Design review of a minibinder against a Clostridium peptidoglycan-binding protein

The target was a peptidoglycan-binding domain-containing protein from Clostridium, possibly just one domain of it. The site was a mostly helical surface, with nonpolar side chains among acidic and basic ones.

Target sequence: PIYVATIEQSKNFIGNRAKDIQAKLMRLGYDLGSWGANGIWGEFGYNALLKFQKDNGLNPDGYCGPATTAKLNELYENKEEGKLLKECKKHVLNFGDSGTFVYLAQSAMKARGIYNGIIDGKYGPAKGNGSFYKAVIELNRKLGYENDPNLGPACWEYILTK

Starting binder, 90 residues: MKKDEKILKEKTEKFKTSSGEEIKFKLIISGKDGKKDASAYLIENGKSKLAAEIVKEKGKLRIKLFNEDDVEIVAKALAAIIQFLIDFEK

Predicted complex (target, then binder):
């Protein structure tokens, strides 16, 4: 018989790999909840892992062991990334930037409720409630990066694919 | 547009690109039973092409981007349907 891990057993087995596993599952289309790949293993990560195991003919035991890890890495490395996402990832958005990529990021973040300011394609000013600067810092914090005002590849993947 | 969905609201909006070219979007909000789609169709020479879509269902939201060759068109399309959806829900 095959025993299914509890969420706590799954969490303890995964340990500090949580963020990496979450990110790979998210790329493959699994629902990681509103917090995404934040490194905190809970119900969404656990259920995503079970579904991944079932979808791929693995034992759906809730442990990300060697067979599950190998399949996850195989599929992750072969997953075609969309052309737009690839292009966006080349453009880390910094304070003071302006243009189409800032406009796109503001749009995507507003749709997700992370940013509630105007969509003007301008990264700044840093002060004021609801600034894009503060929104990017909060997004990065949710993704496990403290006090980071730069919108990089992880941010792009989250806001365009989650 | 998905089977069994009904158009709830639509409008046409025009924008100018950075090169000065005028582009036209048809914006459609459609839905059924708690699911809403907001879509932006690029209108060129009498033809329409889906550029961006937001699907909102059971508190979850998905962004779908289609015109991957022109970031400016996609960005304008997404911004337009977001604003349209916000205005619709007020």
């Amino acid at each position: 018989p095959i025993y299914v891990a509890t969420i706590e057993q799954s969490k303890n087995f995964i340990g500090n790999r949580a963020k990496d596993i979450q990110a790979k599952l998210m790329r493959l289309g699994y629902d990681l909840g509103s917090w995404g790949a934040n490194g905190i293993w809970g119900e969404f990560g656990y259920n995503a892992l079970l579904k991944f195991q079932k979808d791929n003919g693995l034992n759906p035991d809730g442990y990300c062991g060697p067979a599950t890890t190998a399949k996850l890495n195989e599929l992750y490395e072969n997953k075609e990334e969309g052309k737009l996402l690839k292009e966006c990832k080349k453009h880390v958005l910094n304070f003071g930037d302006s243009g189409t990529f800032v406009y796109l990021a503001q749009s995507a973040m507003k749709a997700r409720g992370i940013y509630n300011g105007i969509i003007d394609g301008k990264y700044g000013p840093a002060k004021g409630n609801g600034s894009f600067y503060k929104a990017v810092i909060e997004l990065n914090r949710k993704l496990g990066y403290e006090n980071d005002p730069n919108l990089g590849p992880a941010c792009w993947e989250y806001i365009l694919t989650k | 547009m998905k089977k069994d969905e009904k158009i709830l609201k639509e409008k046409t909006e025009k924008f100018k690109t950075s090169s000065g070219e005028e582009i036209k979007f048809k914006l459609i909000i459609s839905g059924k039973d708690g699911k809403k789609d907001a879509s932006a169709y690029l209108i060129e020479n009498g033809k329409s092409k889906l550029a961006a879509e937001i699907v909102k269902e059971k508190g979850k939201l998905r962004i779908k981007l289609f015109n991957e060759d022109d970031v400016e068109i996609v960005a304008k399309a997404l911004a337009a349907i977001i604003q349209f959806l916000i205005d619709f829900e007020k």

At the start, the binder's helix 1 ran from V71, against target L84, T100 and F101, to I86, against target K110. Binder strand 5 placed L61, I63 and L65 on target A111, A108 and L84, respectively, and the loop between strand and helix met target K83 and L84. All structures and binding effects here were computed, not measured, and may be mistaken.

1. A79G, in helix 1, was predicted to bind better than the starting design. The alanine had rested against target Y103 and I119, whereas the glycine made a backbone hydrogen bond to target S107. Binder E72 also gained contact with target T100, while binder I82 lost contact with S107. Removing the methyl group probably let the backbone approach the serine. The mutation was carried forward.

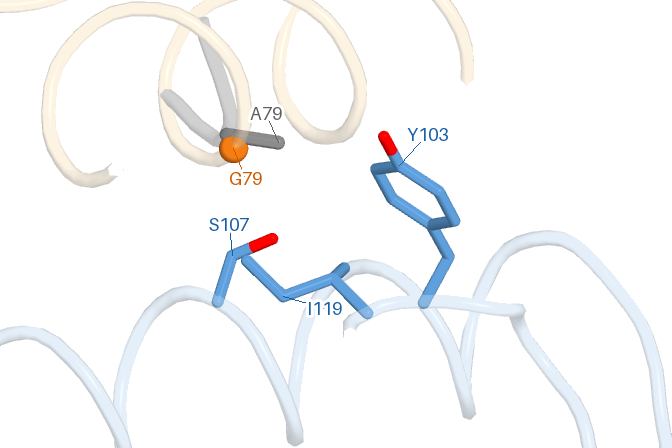
A79G beside target Y103, S107 and I119, with the old side chain in gray, the new in orange and target residues in blue. Throughout, dashed lines are the polar contacts of just the one model drawn; the text counts only contacts that most of the models share.

2. E68K, in the loop, ranked about the same as the best design so far. The glutamate had hydrogen-bonded to the backbone of target K83 and L84 and leaned on L84; the lysine only grazed target E80 and L84. Those hydrogen bonds apparently added little, perhaps because water could replace them. The variant was not kept.

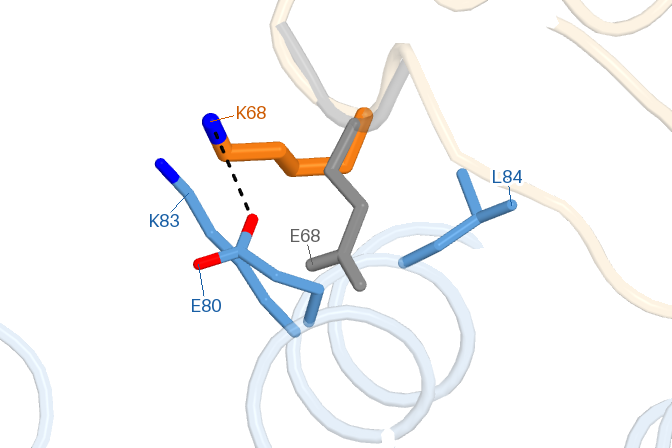
E68K near target E80, K83 and L84, with the old binder laid onto the new pose.

3. L61R in strand 5 with L78F in helix 1 ranked far worse. The leucines had covered small target residues, A111 for L61 and S107 and A108 for L78. The variant could not be placed reliably on the target, so no new contacts explained the result. Crowding by either larger side chain was plausible.

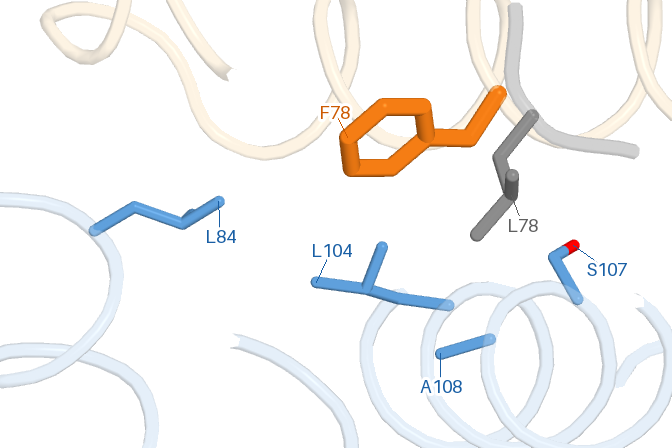
L78F with target L84, L104, S107 and A108.

4. E68T in the loop with A75K in helix 1 was predicted to bind far worse. No dependable pose emerged to show what replaced the backbone hydrogen bonds of binder E68 or the contact of binder A75 with target L104. Since the glutamate had proved replaceable in variant 2, the likelier cause was a long, charged lysine where a methyl group had met a leucine, though A75K was not tested alone.

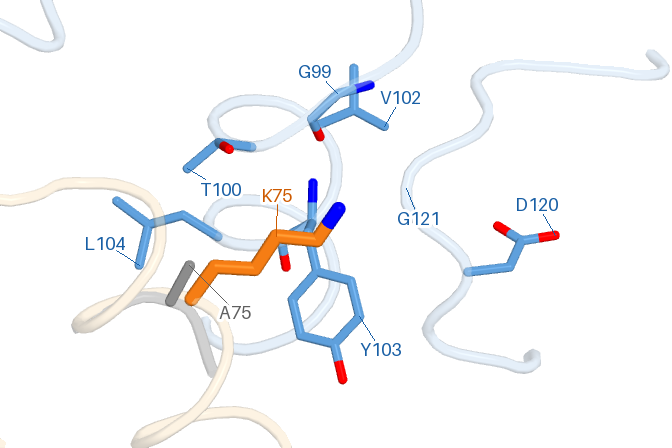
A75K laid onto the earlier design's pose, near target T100, Y103, L104 and D120.

5. A75I with L78F, both in helix 1, was predicted to be very harmful. The original residues had sat against target L104, S107 and A108, and the variant's binding position was uncertain. Both replacements were nonpolar, which suggested a problem of size or shape at one or both positions.

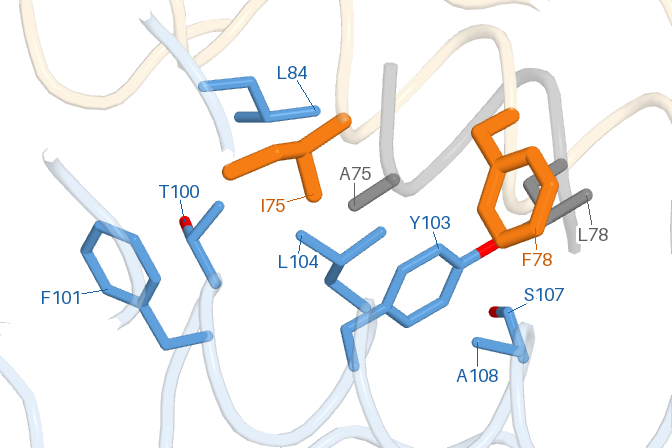
A75I and L78F among target residues including Y103, L104, S107 and A108.

6. E68K in the loop with Q83D in helix 1 ranked better. Binder Q83 had only brushed target K110, whereas the negatively charged aspartate formed a salt bridge with it. Binder K68 gave up the glutamate's hydrogen bonds and lay along target E80, E81 and L84. Elsewhere, binder L61 gained a backbone hydrogen bond to target R112, and binder E72 drew back from target T100. Because E68K alone had made no clear difference, the gain probably came from Q83D or from the pairing. Both mutations were carried forward.

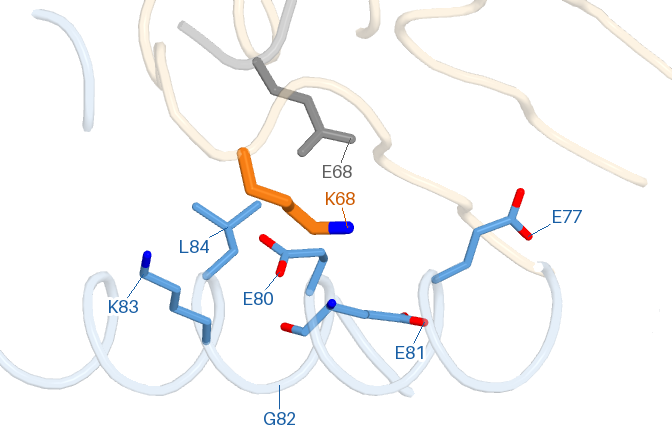
E68K with target E77, E80, E81, K83 and L84.

7. I63W, in strand 5, was predicted to bind far worse than the best design so far. The isoleucine had contacted target A108, and the tryptophan reached A111 and R112 as well. However, the binder shifted, bringing its E72 onto target T100 and breaking the hydrogen bond between its L61 and target R112. The indole ring seemed too large to fit without moving the rest of the interface.

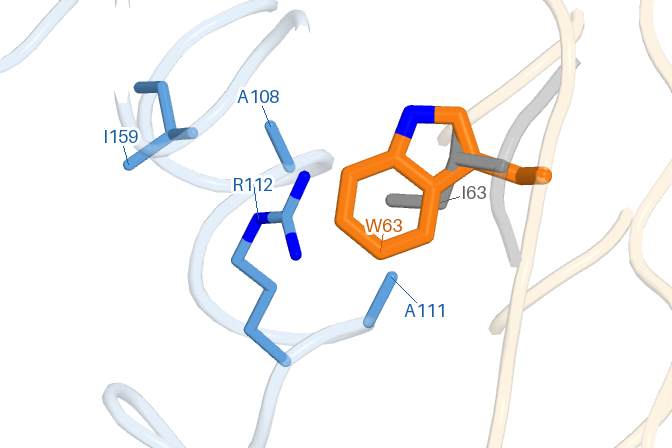
I63W near target A108, A111, R112 and I159, with the old binder laid onto the new pose.

8. K68W in the loop with G79Q in helix 1 ranked far worse. The tryptophan exchanged the lysine's contacts for a hydrogen bond to target E80 and packing against target K83. The glutamine met target Y103 and I119, as alanine once had, and the backbone bond to target S107 disappeared. So did the salt bridge to target K110 and the hydrogen bond to target R112. A side chain at binder position 79 may have propped the helix away, although the tryptophan could have contributed.

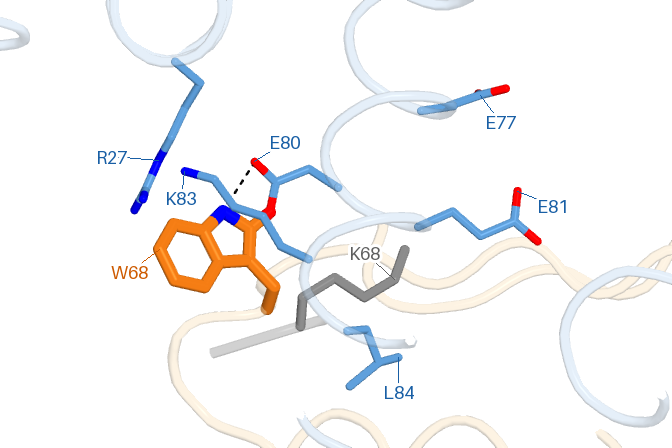
K68W among target residues including E80, E81, K83 and L84.

9. K68R, in the loop, was predicted to be harmless but brought no clear gain. Arginine kept the contacts with target E80, E81 and L84, adding a salt bridge to target E77 and a hydrogen bond to the E80 backbone. A positive charge suited this acidic patch, but the cost of desolvating and ordering a flexible side chain may have offset the new bonds. Lysine stayed.

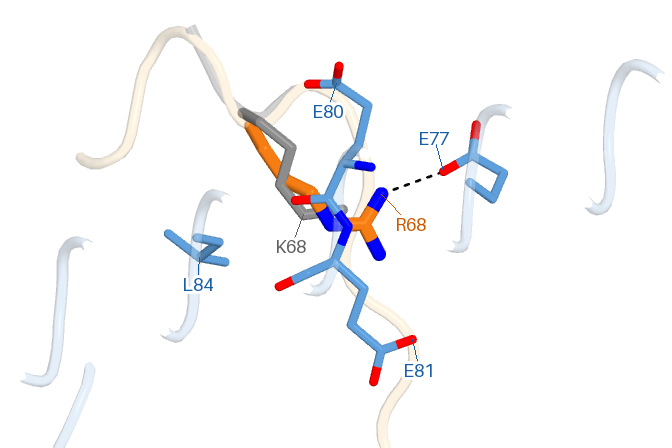
K68R with target E77, E80, E81 and L84.

10. K76G with G79N, both in helix 1, was predicted to bind far worse. Binder position 76 nearly lost touch with target Y103. The asparagine hydrogen-bonded to that tyrosine and lay against it and target I119, in place of the bond to S107. Binder E72 and I82 gained contacts, but binder D83 and I86 parted from target K110, and the bond to target R112 broke. This resembled variant 8, again suggesting little room at position 79, though glycine at 76 may also have destabilized the helix.

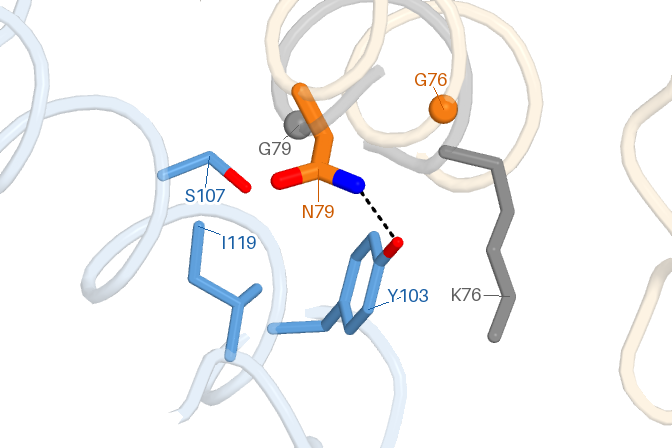
G79N and K76G with target Y103, S107 and I119.

11. E72M with D83S, both in helix 1, ranked far worse. Methionine, like the glutamate before it, only skimmed target T100. Serine lost the salt bridge to target K110 and scarcely reached target I119, and binder L61 lost its bond to target R112. Together with variant 6, this pointed to the charge at position 83, without isolating it.

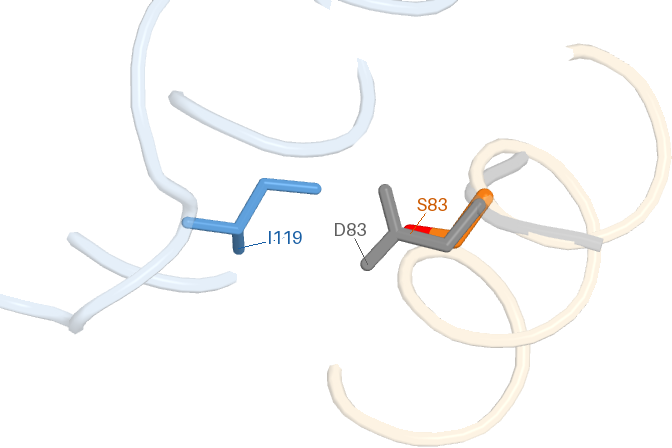
D83S near target I119, with the old binder laid onto the new pose.

12. I82W, in helix 1, was predicted to be very harmful. Isoleucine had fitted against target K110 and A111, while the tryptophan variant gave no trustworthy pose. The loss belonged to this single mutation, and excess bulk was the likely reason.

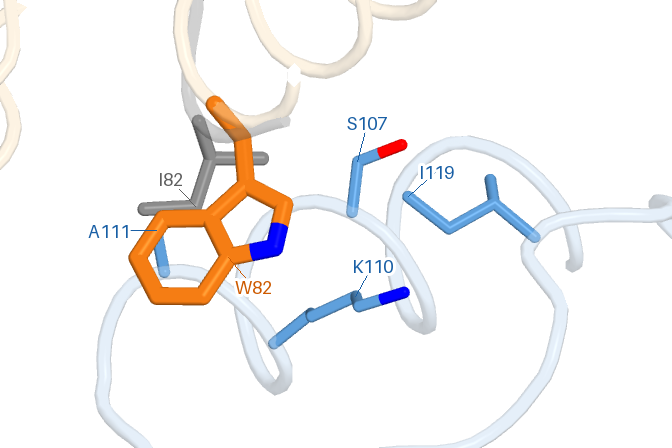
I82W with target S107, K110, A111 and I119.

13. L65A in strand 5 with L78F in helix 1 ranked far worse. Alanine kept little of the leucine's contact with target L84, and phenylalanine lay on target L104 instead of S107 and A108. Binder I63 came off target A108, binder K68 traded target L84 for K83, and the bond to target R112 was lost. Every variant containing L78F had fared badly, but always with a second mutation, so its own effect remained unresolved.

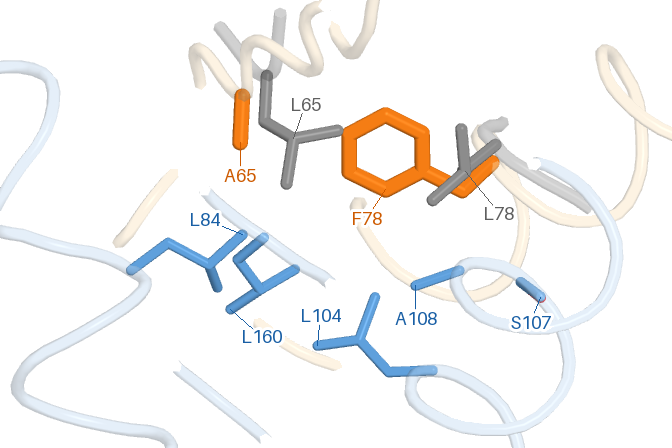
L78F and L65A with target L84, L104, S107, A108 and L160.

14. L61V in strand 5 with V71W in helix 1 ranked about level with the best design so far. Valine kept the backbone bond to target R112 but no longer covered A111. Tryptophan retained target L84 and F101, left T100, and reached E87, C88 and L104. Meanwhile binder L65 lost target L84 and binder K68 lost target E80, so gains and losses may have cancelled. Neither mutation was kept.

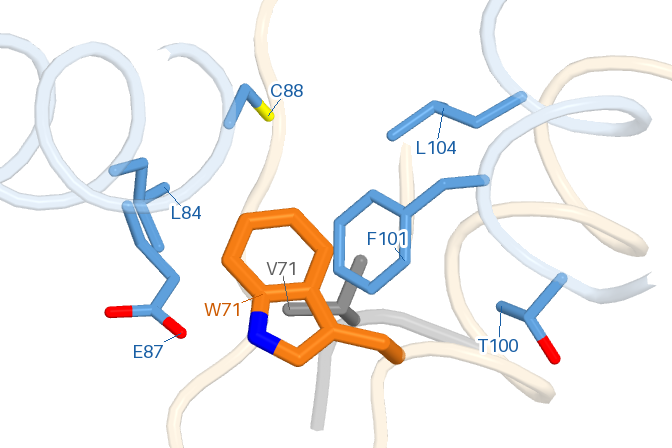
V71W with target L84, E87, C88, T100, F101 and L104.

15. V71I with I82T, both in helix 1, was predicted to bind better. Isoleucine at 71 kept the valine's contacts with target L84, T100 and F101 and extended to E87. Threonine at 82 still met target K110 and A111, added I119, and hydrogen-bonded to the S107 backbone, which an isoleucine side chain cannot do. Binder L61 now rested on target R112 without its hydrogen bond. Fuller packing, the new hydroxyl or both could have helped, and both mutations were kept.

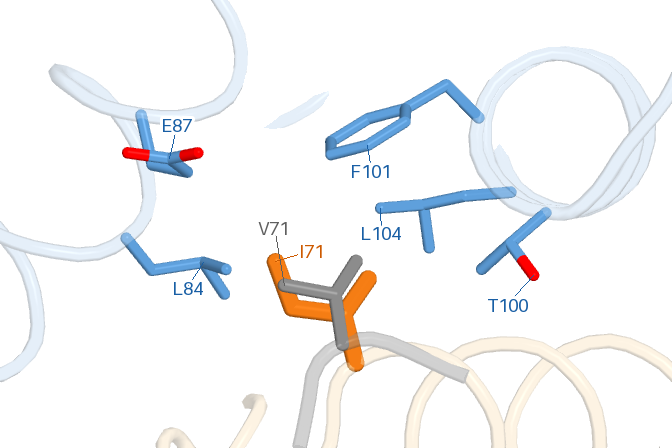
V71I with target L84, E87, T100, F101 and L104.

The best design overall was variant 15: MKKDEKILKEKTEKFKTSSGEEIKFKLIISGKDGKKDASAYLIENGKSKLAAEIVKEKGKLRIKLFNKDDIEIVAKALGAITDFLIDFEK

It carried E68K, V71I, A79G, I82T and Q83D and ranked far better than the start. Its interface was predicted with confidence and also included a salt bridge from binder R62 to target E81.

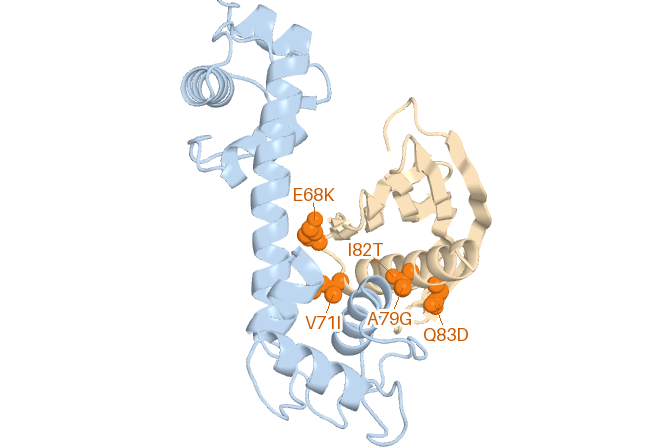
The final complex, with the target in pale blue, the binder in pale orange and side chains that differ from the start as orange spheres.

The predictions favored a binder helix lying close against target S107, with glycine at binder position 79, a compact residue such as threonine at 82, and aspartate at 83 to pair with target K110. Around these, the best design kept binder A75 on target L104, K76 on target Y103, L78 and I63 on target A108, L65 on target L84, and I86 on target K110. Binder position 71 accepted nonpolar side chains of several sizes, and position 68 tolerated either charge. The predictions disfavored tryptophan at 63 or 82. On the weaker evidence of paired mutations, they also disfavored larger residues at 75, 78 and 79 and removal of the charge at 83.